Designing a nanobody against a bacterial DUF3253 domain-containing protein

Target sequence: MHPSDPQIEAALLALIAQRGHRASACPSEVARALSPDDWPVLMPRVRQVAGQLAQSGMLDISQGGQSVSPSTLPHGPWKGPIRVRLPRAT

Starting nanobody, numbered sequentially along the chain: QVQLQESGGGLVQAGGSLRLSCAASGSIPSNAVMGWYRQAPGKQRELLASITGSGRTNYADSVKDRFTISRDNAKNTVYLQINSLKPEDTAVYYCNSSSINSGGRFLHYWGQGTQVTVSS

Modelled complex:
Amino acid sequence: MHPSDPQIEAALLALIAQRGHRASACPSEVARALSPDDWPVLMPRVRQVAGQLAQSGMLDISQGGQSVSPSTLPHGPWKGPIRVRLPRAT
Amino acid sequence: QVQLQESGGGLVQAGGSLRLSCAASGSIPSNAVMGWYRQAPGKQRELLASITGSGRTNYADSVKDRFTISRDNAKNTVYLQINSLKPEDTAVYYCNSSSINSGGRFLHYWGQGTQVTVSS
């Protein structure tokens, strides 16, 4: 069964909470946990859901150590991996 | 096994307030993120607020001035205070618990939802 968008969302939130506010995580950890045999196929949806969460203020996305504007996700050109983390203080 | 039960919804006039409760039965992992979501008919479910096991809160930009999430660990309950309600806030409100266990598996639980209806 394919993971749903709410399952991906919940997994991203759990992952960043486990890492704490001082660390980031690779979103592929969500894909690998939810679809271990086929996780690369899931990555575009994971990035899209992460972008939606970032647009709503529920997580931050960075690339190469720099924050990525939510307006460029998921449609922005991606070069290299992204990281997800808890947003800075509410 | 954790079961979540929302309560506190109902019909309210615009400008009013409600306090939603999410009572958990069973042990919630200490690292679990508790969250409140809503879904209006024909719309996607949207995340409104979250609170970590350590008490850190985060809010969607659309609600952060009107909604407050809080947690009472002694009662194993999470609350959402929703103020200055508008007709656009009409939706089913859901509670969620999300965590990752020591084996790397994600655990999530959803409540059945509570209806909030805001009349103009």

All structures and binding effects described here are predicted by computer rather than measured.

What happens with lysine in place of the binder's Arg56, which hydrogen-bonds from CDR2 to target Pro87's backbone, and asparagine in place of Ser98, which rests against target Ala10 from CDR3? The predicted effect is negative, and no reliable binding pose emerges. Either replacement could be responsible. The starting design remains the parent, the best design so far and the basis for each trial.

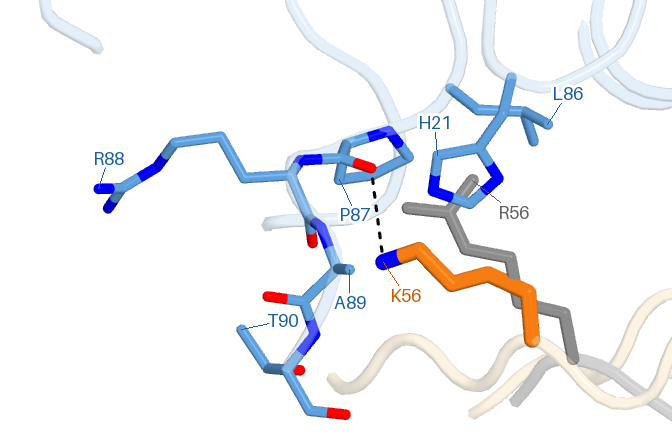
Lysine in place of Arg56 near target His21 and Pro87, with the old side chain gray, the new one orange and target residues blue. In every panel, a dashed line is a polar contact in that particular model; a bond that most other predictions lack is treated as absent in the text.

How does the binder fare with serine in place of Ile100, a CDR3 residue touching target Gln18? It ranks lower, with an uncertain pose. Small, polar serine probably cannot replace isoleucine's nonpolar surface.

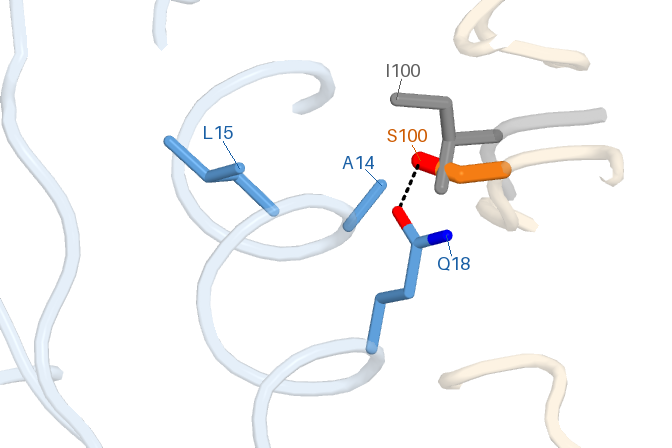
Serine in place of Ile100, beside target Ala14, Leu15 and Gln18.

What about phenylalanine in place of CDR2's Ser50, which only grazes target Met58? The modelled interface improves. The ring lies against target Leu13, Met58 and Leu86, likely covering a hydrophobic patch that serine left underfilled. This variant becomes the parent.

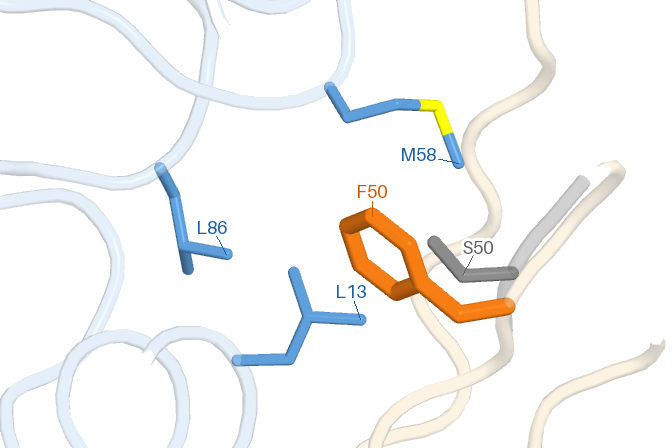
Phenylalanine in place of Ser50, with target Leu13, Met58 and Leu86.

Asn58 in CDR2 brushes target Gly57, Met58 and Pro87. What does leucine in place of Asn58 do? It is expected to hurt. Leucine sits against target Met58 and Pro87, but its side chain cannot hydrogen-bond, which may matter beside the target loop's backbone.

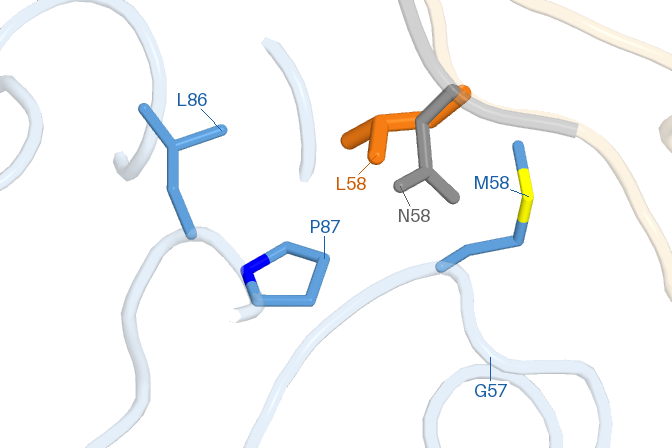
Leucine in place of Asn58, near target Gly57, Met58 and Pro87.

What follows from histidine in place of CDR2's Tyr59, which skims target Ser56, Gly57 and Met58, plus serine in place of CDR3's Gly104, which skims target Ala33? The variant ranks far lower and has no dependable pose. Such light contacts do not explain the drop, though losing glycine could restrict the loop's shape.

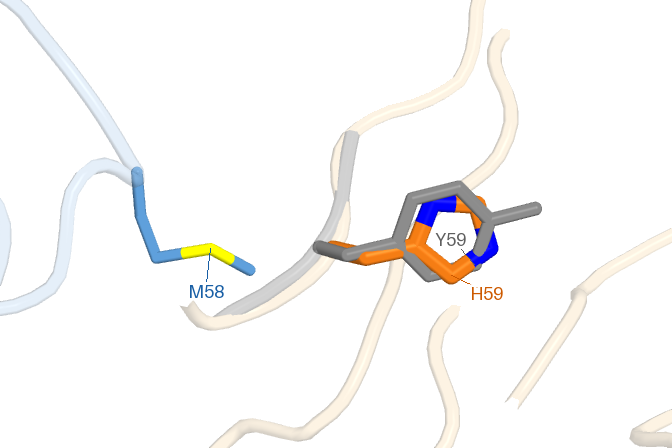
Histidine in place of Tyr59 near target Met58, overlaid on the parent's pose.

In this parent, Ile100 touches target Leu15 and Gln18. How does histidine in place of Ile100 compare? The predicted effect is strongly negative, leaving the pose unresolved. Together with the serine trial, this suggests that the site prefers a nonpolar side chain.

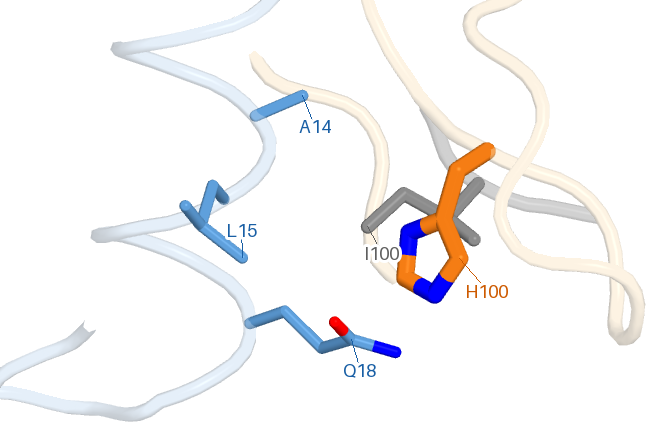
Histidine in place of Ile100 near target Ala14, Leu15 and Gln18, overlaid on the parent's pose.

CDR1's Val33 meets target Leu13 and Ala14, while Ser98 meets target Ala10. What comes of tyrosine in place of both Val33 and Ser98? The design ranks much lower, with no trustworthy pose. Two large rings may crowd the same target helix, but their effects cannot be separated.

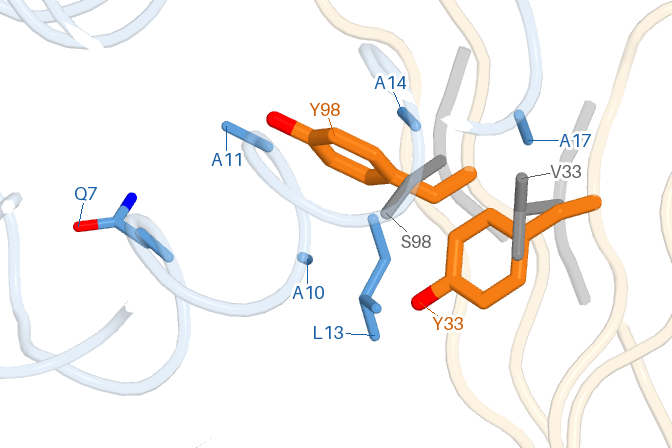
Tyrosines in place of Val33 and Ser98, facing target Ala10, Leu13 and Ala14.

Arg56 now touches target His21 besides bonding to Pro87's backbone. What about histidine in place of Arg56, with aspartate in place of Ser98, next to target Ala10? The pair is expected to hurt badly, and the pose is uncertain. Histidine lacks arginine's reach and aspartate brings charge to a nonpolar spot, so either could be the cause.

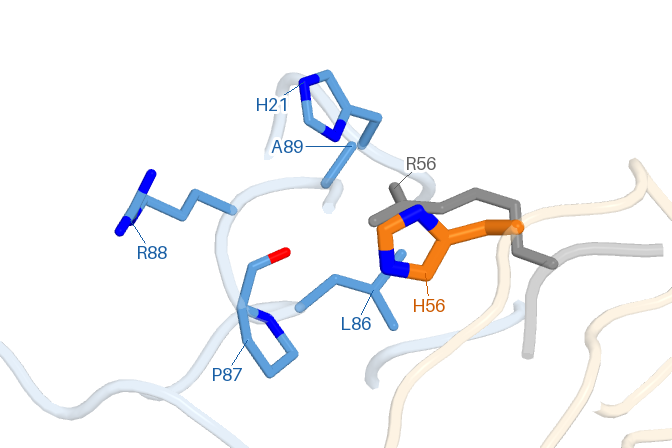
Histidine in place of Arg56, near target His21 and Pro87.

CDR3's Phe106 contacts target Ala11, Ala14, Leu15, Val30 and Ala33. What is the effect of leucine in place of Phe106? The modelled interface improves. Leucine settles against target Ala10, Ala11 and Leu34, and its backbone hydrogen-bonds to that of target Ala33. The binder's Arg105 also gains contact with target Pro36, and its His108 with target Gln7. A smaller hydrophobic side chain probably lets the loop seat better. The new parent carries Phe50 and Leu106.

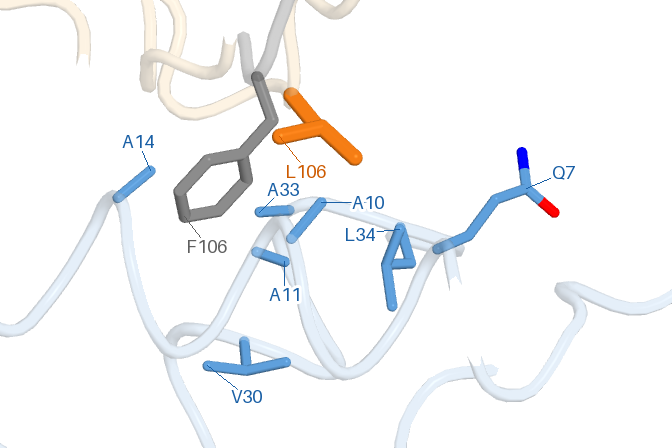
Leucine in place of Phe106, among target Ala10, Ala11, Ala33 and Leu34.

How does tryptophan in place of Ser98, the neighbour of target Ala10, fare alone? The modelled interface deteriorates sharply. Tryptophan hydrogen-bonds to target Ala10's backbone and touches Ala10, Leu13 and Ala14, while the binder's Tyr37 and His108 gain contacts with target Glu9 and Ala10, respectively. However, Leu106 loses its backbone bond, Val33 leaves target Leu13, and Arg105 leaves target Pro36. The bulky ring seems to make its contacts at the expense of the surrounding fit.

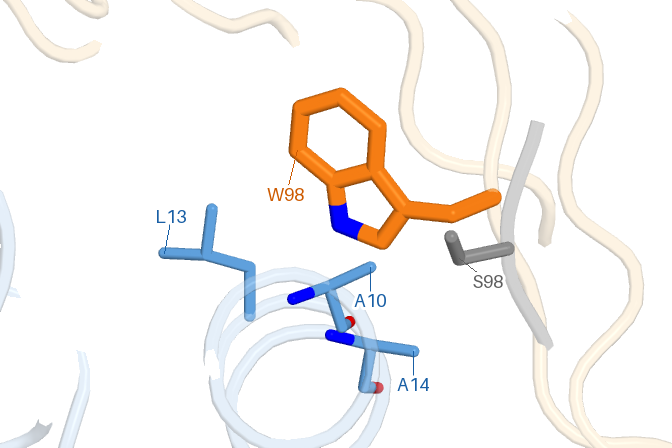
Tryptophan in place of Ser98, against target Ala10, Leu13 and Ala14.

What about glutamine in place of CDR3's Asn96, which grazes target Ala10, with arginine in place of Ser98, which rests on it? The predicted effect is strongly negative, and no convincing pose results. Longer side chains may not fit here, although the trial isolates neither replacement.

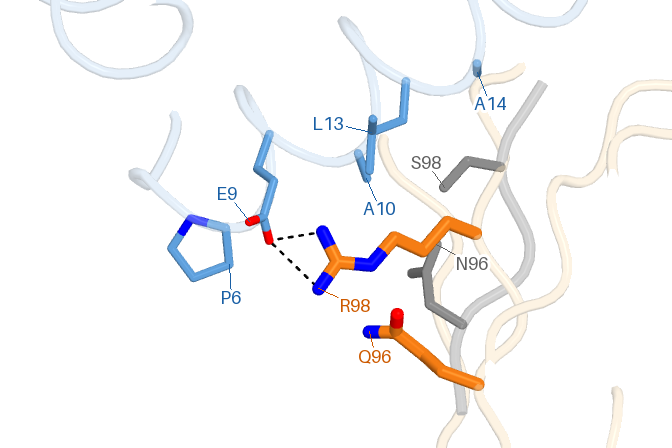
Glutamine in place of Asn96 and arginine in place of Ser98, near target Glu9, Ala10 and Leu13.

Ser102 in CDR3 has no lasting target contact. What does arginine in place of Ser102 do? The predicted effect is neutral. Arginine finds no consistent partner either, probably because it faces solvent. The parent keeps serine.

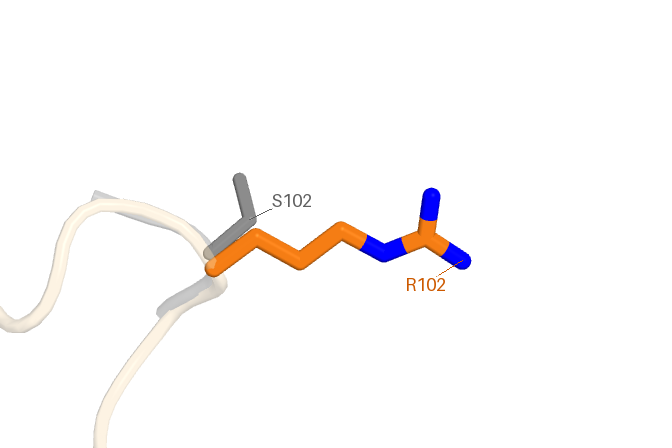
Arginine in place of Ser102, with no target residue close enough to show.

What happens with serine in place of Phe50, which covers target Leu13, Met58 and Leu86? This reversal ranks far lower and lacks a reliable pose. Even with Leu106 present, the binder appears to depend on filling that hydrophobic patch.

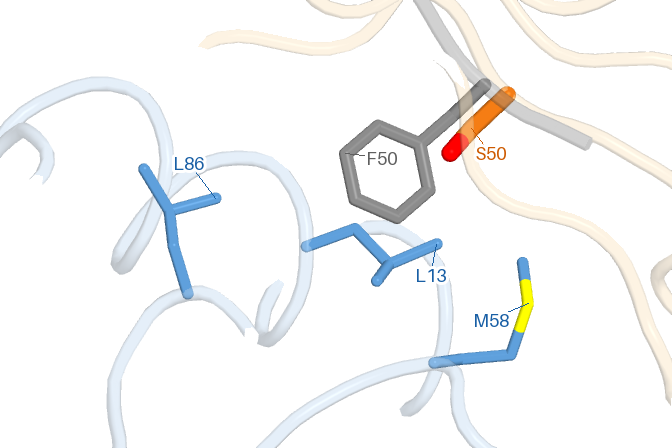
Serine in place of Phe50, with target Leu13, Met58 and Leu86.

CDR3's Arg105 hydrogen-bonds to target Ala33's backbone and lies against Ala33 and Pro36. How does leucine in place of Arg105 compare? The modelled interface deteriorates. Leucine keeps no steady hold on the target, and the binder's Asn58 loses a hydrogen bond to target Gly57's backbone. Arginine's length and polar tip likely suit this site better.

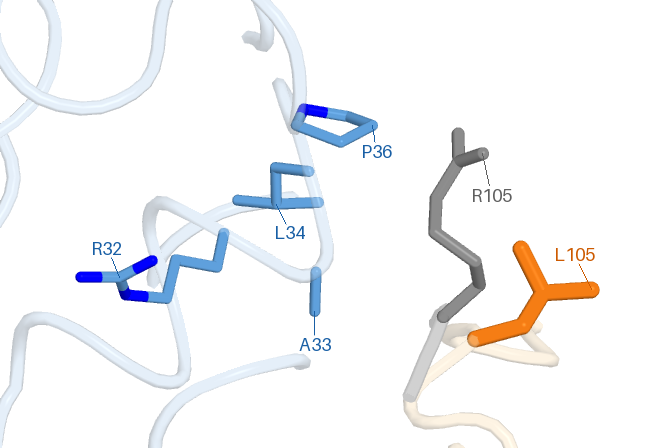
Leucine in place of Arg105, near target Ala33 and Pro36.

What comes of phenylalanine in place of Val33, which touches target Leu13, together with alanine in place of Ser98, which touches target Ala10? The pair is expected to help. Both keep those partners, while the binder's Asn31 reaches target Gln18, Thr52 reaches target Leu86, and framework Tyr37 hydrogen-bonds to target Glu9. In exchange, Phe50 leaves target Leu13, Ile100 leaves target Ala14, and Asp61 loses its backbone bond to target Ser56. A large and a small nonpolar residue may complement the helix well, but neither can be credited alone. Both pass into the parent.

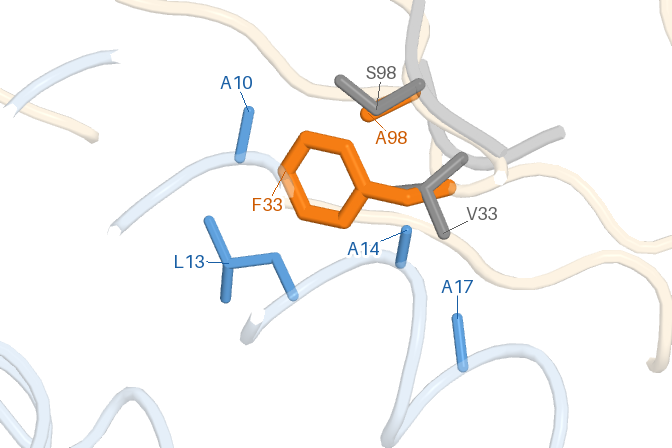
Phenylalanine in place of Val33 and alanine in place of Ser98, along target Ala10, Leu13, Ala14 and Ala17.

What about glutamate in place of CDR3's His108, now against target Ala10? The design ranks about the same. Glutamate keeps that contact and the binder's Ile100 gains one with target Leu15, suggesting that position 108 tolerates different polar side chains. The parent keeps histidine.

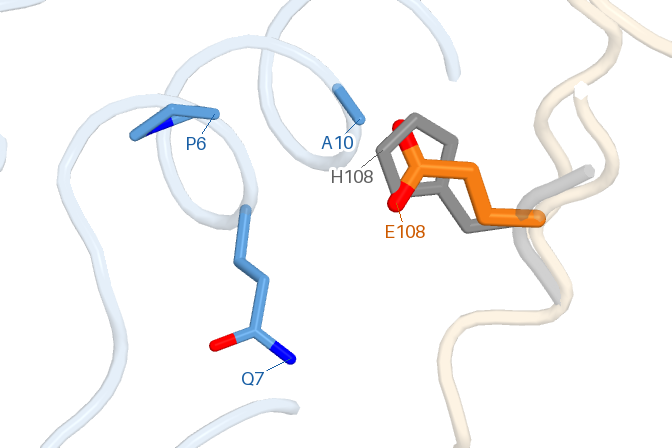
Glutamate in place of His108, near target Pro6, Gln7 and Ala10.

The best design overall carries Phe33, Phe50, Ala98 and Leu106. It ranks far higher than the start, and its interface is predicted with moderate confidence.

Final sequence: QVQLQESGGGLVQAGGSLRLSCAASGSIPSNAFMGWYRQAPGKQRELLAFITGSGRTNYADSVKDRFTISRDNAKNTVYLQINSLKPEDTAVYYCNSASINSGGRLLHYWGQGTQVTVSS

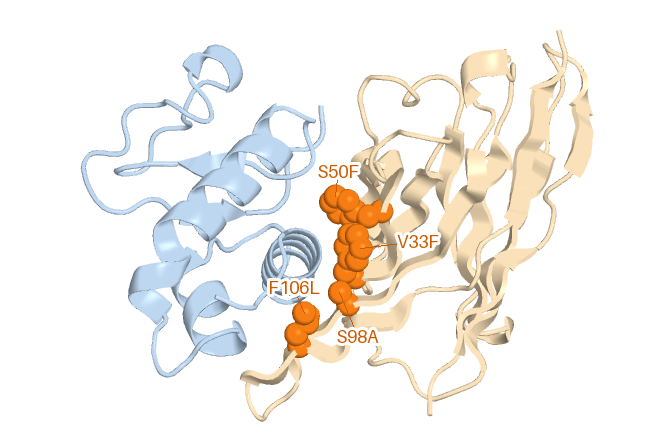
The final complex, with the target pale blue, the binder pale orange and side chains that differ from the start as orange spheres.

The predictions favor a binder that covers this target's nonpolar surface with well-sized side chains. The clearest preferences are phenylalanine at binder position 50, over target Met58 and Leu86, and leucine at 106, against target Gln7, Ala10, Ala11 and Leu34. Phe33 and Ala98 are favored as a pair over target Leu13 and Ala10, with framework Leu47, never varied, also covering target Leu13 and Met58.

Around this core, the predictions favor keeping Ile100 near target Gln18, Asn58 for its bond to target Gly57's backbone, and Arg105, although its contacts do not persist in the final model. Arg56, which bonds to target Pro87's backbone, seems worth keeping but was never varied alone. Positions 102 and 108 look more tolerant. The changes to avoid are serine at 50, polar residues at 100, leucine at 58 or 105, and bulk at 98, where every variant with a side chain larger than serine ranks lower, though only tryptophan was tried by itself.